A tyrosine near the start of a short helix is the landmark of this site on the large ribosomal subunit protein eL31 from Parvarchaeum. Beside it lie small alanines and positively charged side chains, and farther along come a strand edge and a helix rich in polar groups. The binder is a 78-residue minibinder. None of these designs has been made or assayed, so every structure and every effect on binding is a prediction.

Target sequence: MAEQQIITVNMRRGMEKVPPYKKAAAGAKYLRAFIKRHLKATDVKISQDVNNEIFSRGMKNPRPSIRVMCSKDDKKIVTVNLIKQS

Starting binder: SRRERIIEEFVDVLVEMLRDWLSEAQKREFARLLRRRLRNGDVEGAKRVLREYAEANRVKINYEAAGELFALYERGLQ

Co-folded model of the target and the binder:
């Protein structure tokens, strides 16, 4: 079952109790877990653009949210691509 | 020890930057090399390890962001 969704993920919750130098990495971990849970995926693959966006402002000041296009294939693997913000 | 715990935290962050593009074996070796360099105070060696793994796996990373982490490590453990 192939389907696509646009989701804005708020990563703040994943970063709240984390030391500043770990916040970007915590955001990435939160995003994967959120998408896996939200879309009932067996695996989540983020794109290079998503990874770069999360780390784009350094380790300590990641943007708190990210807008993504999620594509779930018939094996329940979700690919996460960045939607450019204007 | 507390020092080793700090090193593991920094390694974990660096592994996260490359996670989706490394095999399990590559992640273990990457972490091992980083741990060795950081334990010895060899920050430039750790930066080289990061660059080599990113390039070998065609991962574009924000080296300024990684630089911030390495600078924090140097100030906190020297």
């Amino acid at each position: 079952m192939a389907e696509q969704q646009i989701i804005t993920v708020n990563m703040r919750r994943g970063m709240e109790k984390v030391p500043p130098y770990k916040k970007a990495a915590a955001g990435a971990k939160y995003l994967r877990a959120f998408i896996k849970r939200h879309l009932k995926a067996t695996d989540v693959k983020i794109s290079q653009d998503v990874n770069n966006e999360i780390f784009s402002r350094g380790m300590k000041n990641p943007r708190p949210s990210i807008r993504v296009m999620c594509s779930k294939d018939d094996k329940k693997i979700v690919t996460v691509n960045l939607i450019k913000q204007s | 020890s507390r020092r080793e715990r700090i090193i593991e935290e920094f390694v974990d962050v660096l592994v996260e930057m490359l996670r989706d593009w490394l095999s399990e074996a590559q992640k273990r070796e990457f972490a091992r090399l980083l741990r060795r360099r950081l334990r010895n105070g060899d920050v430039e060696g750790a930066k080289r390890v990061l660059r080599e793994y990113a390039e070998a796996n065609r991962v574009k990373i924000n080296y300024e962001a990684a630089g911030e982490l390495f600078a924090l490590y140097e100030r906190g453990l020297q």

That tyrosine, target Y21, is initially surrounded by binder E9, F10, L69 and L72. The binder's first helix runs past target K22, A25, K29 and R32, and the following loop meets target I46 to N51. A later loop and the fourth helix also reach the target. Each mutant carries one binder substitution and is compared with the incumbent, the best design so far.

## Mutant 1: W21→Y

The calculation finds little to choose between W21→Y and the starting design. In the loop after the first helix, binder W21 packs against target I46, S47, Q48 and N51. Tyrosine keeps most of that packing and hydrogen-bonds to the backbone of I46 and S47, while binder D20 now rests on I46. Either aromatic ring seems to serve, and the incumbent stands.

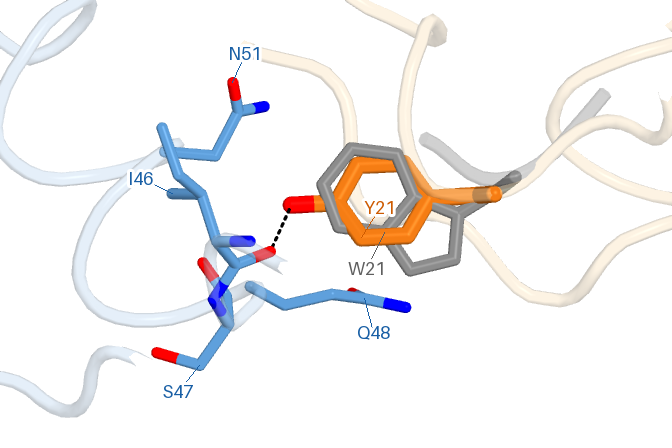
W21→Y beside target I46, S47, Q48 and N51, with the old side chain in gray, the new one in orange and target residues in blue. Only one of the repeated predictions is pictured each time, with dashes for its possible hydrogen bonds; a bond that most other predictions lack is treated as absent in the text.

## Mutant 2: L69→I

With L69→I, predicted affinity decreases sharply. The leucine, in the binder's fourth helix, packs on target Y21, but the mutant yields no reliable bound arrangement to examine. Isoleucine branches right next to the backbone, which may fit poorly at this helical position.

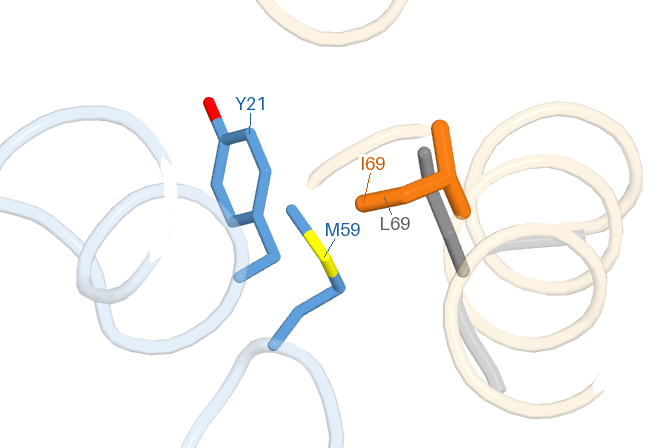
L69→I with target Y21 and M59.

## Mutant 3: D20→N

D20→N is disfavored by the calculation. The binder's loop aspartate forms a salt bridge with target R32 and a hydrogen bond to the backbone of I46. Asparagine keeps the hydrogen bond and packs on K45 and I46, but loses the salt bridge. Since the two side chains are similar in shape, the missing charge is the likely cost.

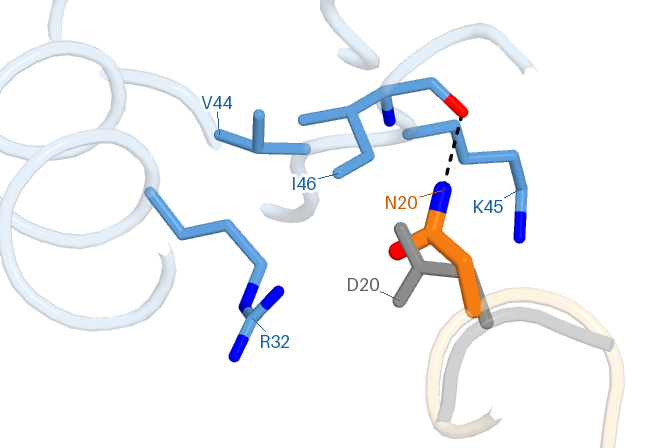
D20→N with target R32, V44, K45 and I46.

## Mutant 4: I61→H

The modelled interface deteriorates badly with I61→H. This isoleucine, in the binder's later loop, has no consistent contact with the target. Histidine reaches target N52, but binder M17 loses its packing on target M59, and binder W21 on target I46. The isoleucine may therefore help from behind the interface, holding other side chains in place.

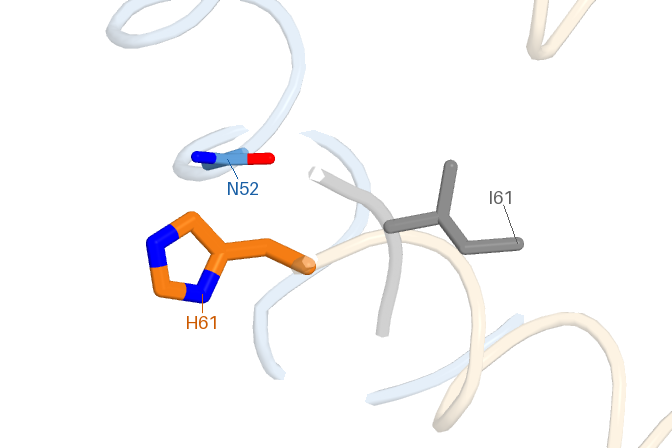
I61→H with target N52.

## Mutant 5: F10→L

F10→L is predicted to be damaging. From the binder's first helix, the phenylalanine packs against target Y21, whereas leucine makes no lasting contact with the target. The smaller side chain probably cannot reach the tyrosine as the ring does.

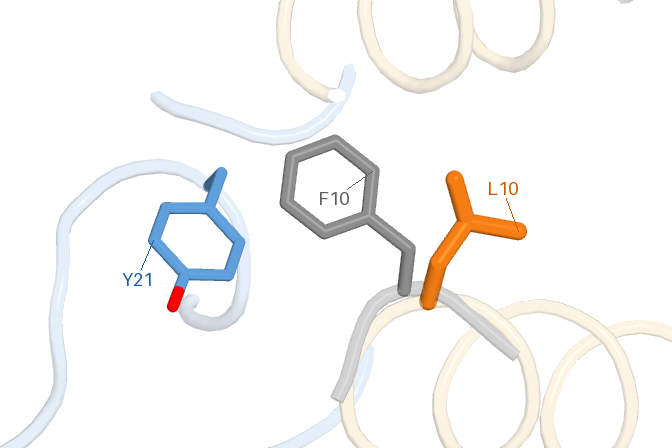
F10→L with target Y21.

## Mutant 6: K60→N

Predicted affinity increases with K60→N. The binder's loop lysine has a hydrogen bond involving backbone with target Q48. Asparagine retains it and adds a similar link to target N52. A short, neutral side chain may let the loop settle closer to this polar helix, and shedding a positive charge could also help against a basic target. This mutant becomes the incumbent.

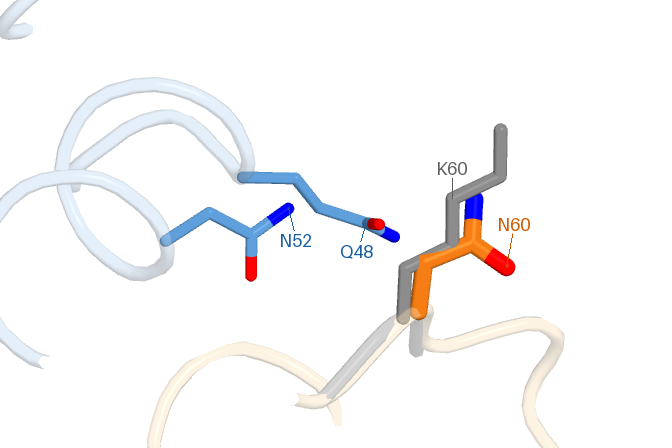
K60→N with target Q48 and N52.

## Mutant 7: L69→H

L69→H is strongly favored by the calculation. Where the binder's leucine packs on target Y21, histidine instead hydrogen-bonds to the backbone of target F55.

The first helix also changes its contacts. Binder I6 now packs on target Y21, binder E9 forms a salt bridge with target K22, and binder E16 reaches target F55. Meanwhile binder F10 leaves Y21, and binder V13 and M17 leave target M59. Histidine offers a directional polar bond that neither leucine nor isoleucine can make, and this plausibly seats the binder in a better position. The new incumbent carries both N60 and H69.

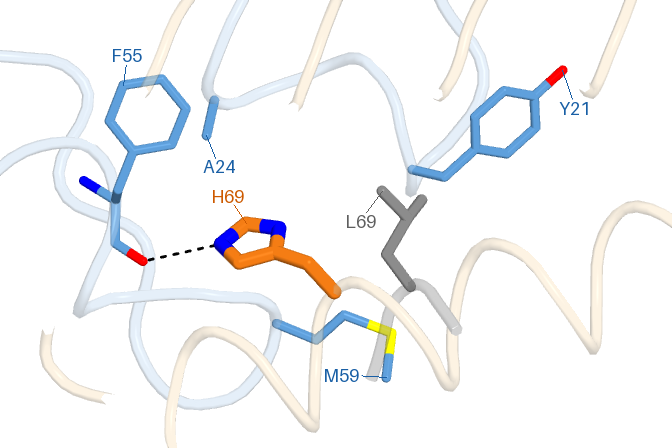
L69→H with target Y21, A24, F55 and M59.

## Mutant 8: Y73→F

Y73→F is predicted to be tolerated, with no clear gain or loss. In the binder's fourth helix, either ring only brushes target Y21. The hydroxyl group appears to contribute little, and the incumbent keeps its tyrosine.

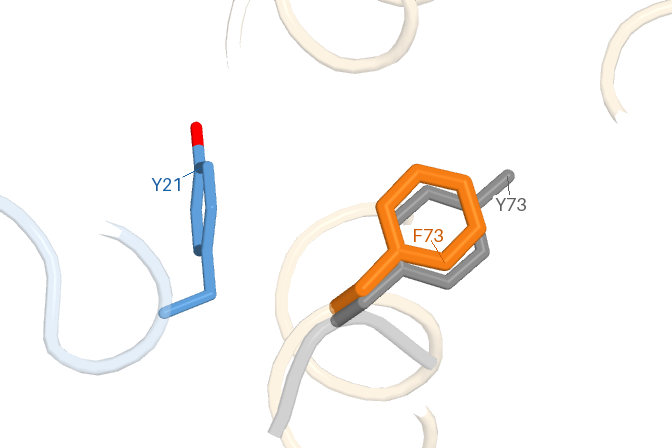
Y73→F with target Y21.

## Mutant 9: V59→A

After V59→A, the modelled interface deteriorates. Valine and alanine alike only graze target Q48 from the binder's later loop, so the local contact does not explain the result. Elsewhere, binder F10, V13 and M17 regain their earlier packing, while I6 loses target Y21, E9 its packing on target K22, and E16 target F55. The valine may help maintain the arrangement that came with H69.

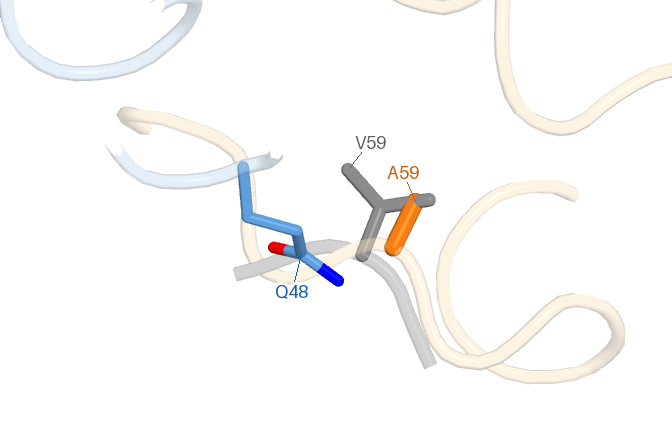
V59→A with target Q48.

## Mutant 10: I6→F

The calculation strongly disfavors I6→F. Early in the binder's first helix, isoleucine packs on target Y21, but phenylalanine makes only glancing contact. An aromatic ring is no guarantee of good packing against another ring, and here the compact, branched shape seems to fit better.

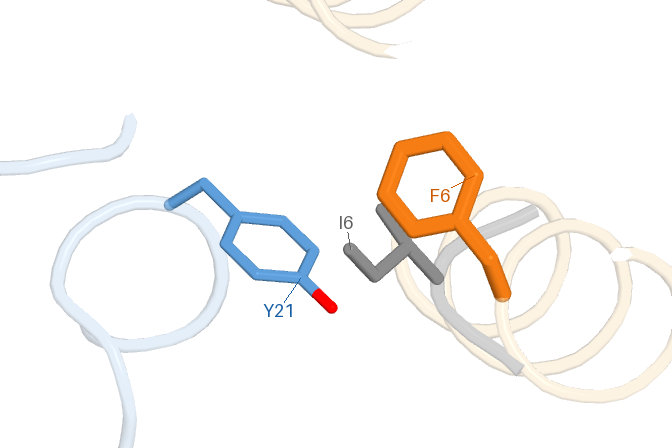
I6→F with target Y21.

## Mutant 11: W21→N

W21→N brings a steep fall in predicted affinity. The binder's tryptophan covers target I46, S47, Q48 and N51, while asparagine scarcely reaches Q48. Since tyrosine is tolerated on the starting design, the likely requirement is a broad ring that can lie across this stretch.

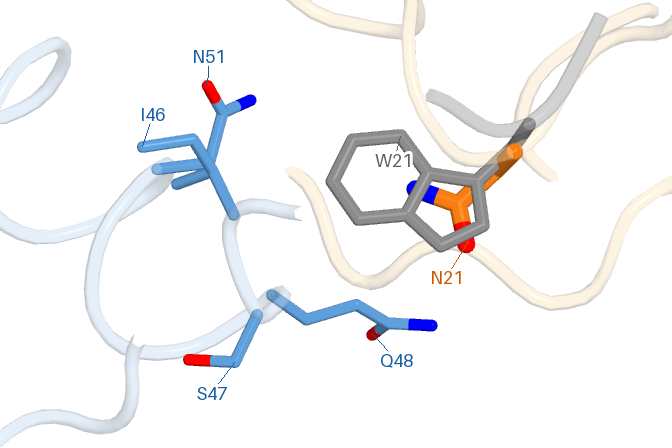
W21→N with target I46, S47, Q48 and N51.

## Mutant 12: E9→M

E9→M is predicted to be highly damaging. From the binder's first helix, the glutamate hydrogen-bonds to target Y21 and both packs and forms a salt bridge with K22. Methionine merely packs on Y21. Binder V13 trades target A25 for M59, binder I6 loses Y21, and binder D12 loses its salt bridge with target K29. The glutamate's polar bonds probably position this part of the helix.

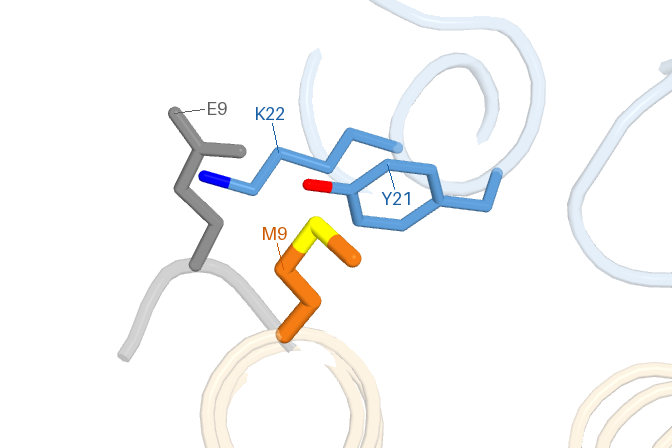
E9→M with target Y21 and K22.

## Mutant 13: E16→M

For E16→M, the calculation returns a far poorer result. This glutamate in the binder's first helix packs on target A25, A28, K29 and F55, and forms a salt bridge with R32. With methionine, the binder's placement is too uncertain to describe. A long, flexible side chain without the charge appears insufficient.

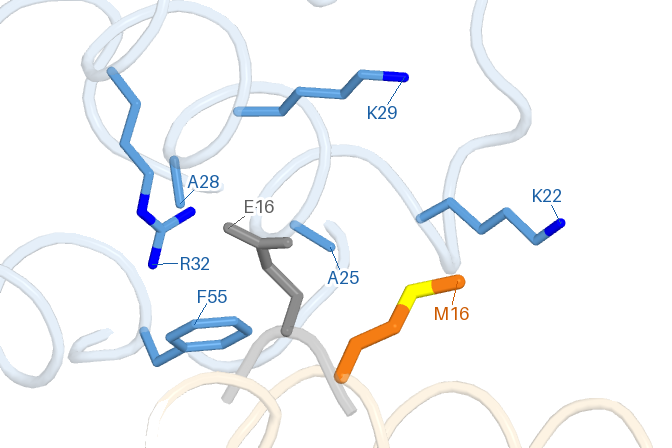
E16→M with target K22, A25, A28, K29, R32 and F55.

## Mutant 14: E16→H

The modelled interface also deteriorates severely with E16→H. Of the glutamate's contacts, histidine keeps only the packing on target K29, and binder D20 loses its packing on target K45. A mostly neutral ring probably can neither follow the glutamate's path over the alanines nor replace its attraction to target R32.

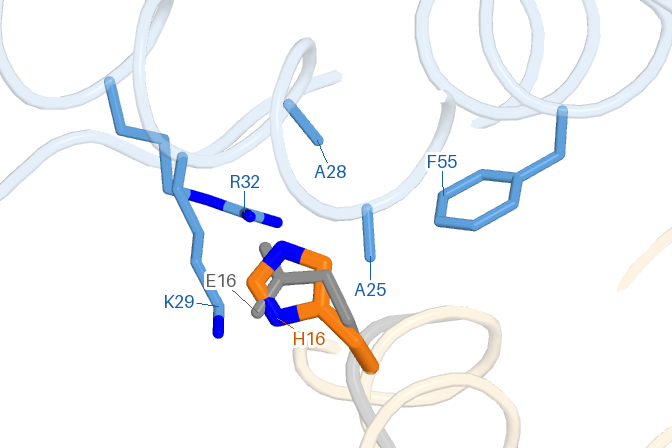
E16→H with target A25, A28, K29, R32 and F55.

## Mutant 15: E16→D

Predicted affinity decreases greatly with E16→D. Aspartate preserves the charge but is shorter by a methylene group. It still packs on target A25, yet pairs with K22 instead of R32. Binder E9 loses K22 and packs on target Y21, which binder I6 leaves. Together, the substitutions at position 16 suggest that both charge and reach are needed.

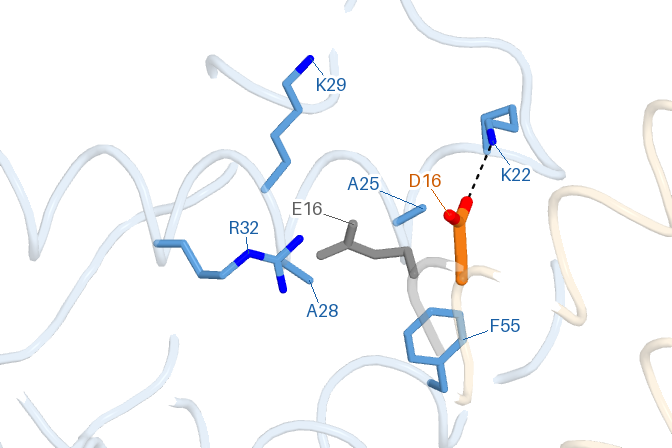
E16→D with target K22, A25, A28, K29, R32 and F55.

## Mutant 16: I6→M

I6→M is heavily disfavored by the calculation. Unlike the binder's isoleucine, methionine keeps no stable contact with target Y21. Binder E9, E16 and A65 lose packing on target K22, F55 and S56, respectively. Binder V13 and M17 return to target M59, and binder N62 hydrogen-bonds to the F55 backbone, as in the starting design. As with phenylalanine, hydrophobicity alone seems unable to replace isoleucine's shape.

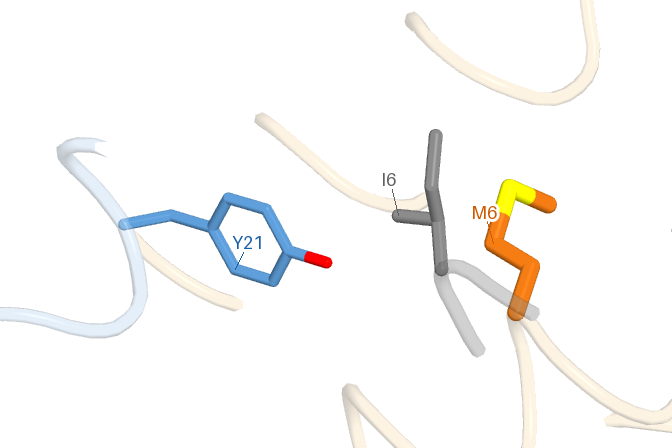
I6→M with target Y21.

## Mutant 17: E9→K

With E9→K, the modelled interface becomes much worse. The binder's lysine packs on target Y21 but loses the glutamate's bonds to Y21 and K22. Binder V13 and M17 gain packing, but binder I6, D12 and V13 lose target Y21, K29 and A25, respectively. Repulsion from K22 may contribute, although neutral methionine also fares badly, so losing the carboxylate is the likelier common cause.

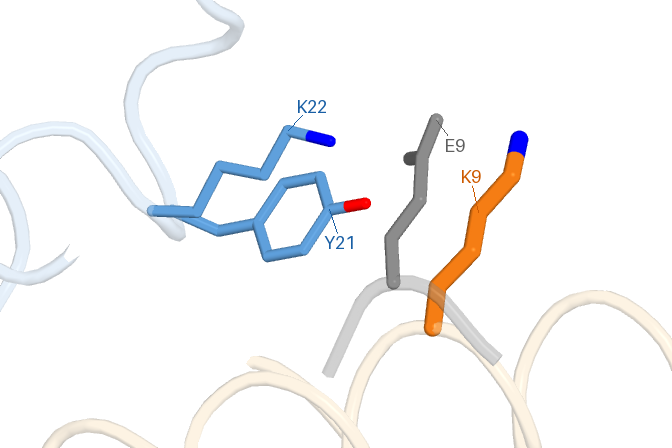
E9→K with target Y21 and K22.

## Mutant 18: D20→G

D20→G causes a large drop in predicted affinity. The binder's aspartate pairs with target R32, packs on K45 and hydrogen-bonds to the I46 backbone. The glycine mutant cannot be placed on the target with confidence. Asparagine's milder penalty, on the starting design, suggests that removing the whole side chain costs more than removing its charge, perhaps partly by loosening the loop.

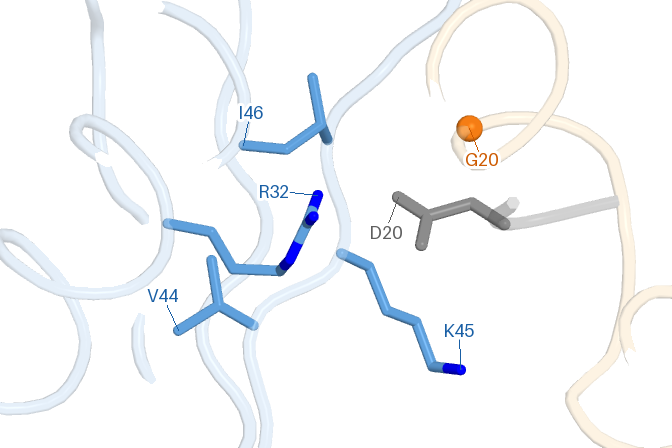
D20→G with target R32, V44, K45 and I46.

## The resulting design

The best design is mutant 7, carrying K60→N and L69→H. Its interface is modelled with confidence, and its predicted binding is far better than that of the starting design.

Final binder: SRRERIIEEFVDVLVEMLRDWLSEAQKREFARLLRRRLRNGDVEGAKRVLREYAEANRVNINYEAAGEHFALYERGLQ

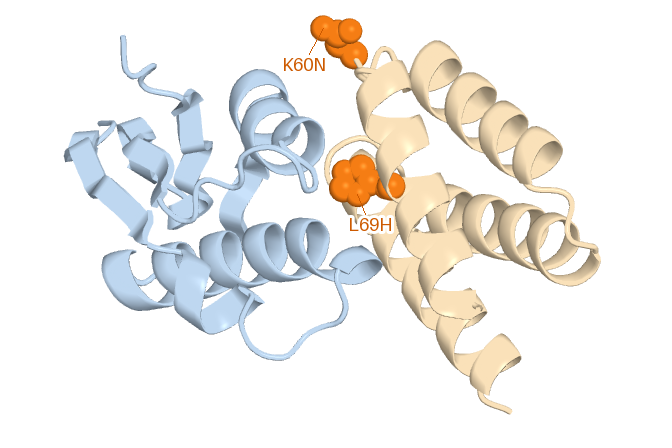
The whole final complex, with the target in pale blue, the binder in pale orange and the side chains that differ from the start as orange spheres.

## What this target wants

The predictions favor acidic binder residues facing the target's basic helix: E9 for target Y21 and K22, and E16 and D20 for target R32. Binder D12 pairs with target K29, though it is never varied. Neutral replacements are disfavored at 9, 16 and 20, as are a positive charge at 9 and a shorter acid at 16.

For packing, the calculation prefers isoleucine at binder position 6 against target Y21, and a large aromatic ring at binder position 21 along target S47, Q48 and N51. It rewards polar residues at the target's other helix: binder N60 beside Q48 and N52, and above all H69 bonding to the F55 backbone. Isoleucine at 69 is best avoided.

Finally, the predictions favor keeping binder F10, V59 and I61, even though they make little or no contact with the target in the final design. Position 73 accepts either tyrosine or phenylalanine, but a residue that looks idle at the interface is not necessarily free to change.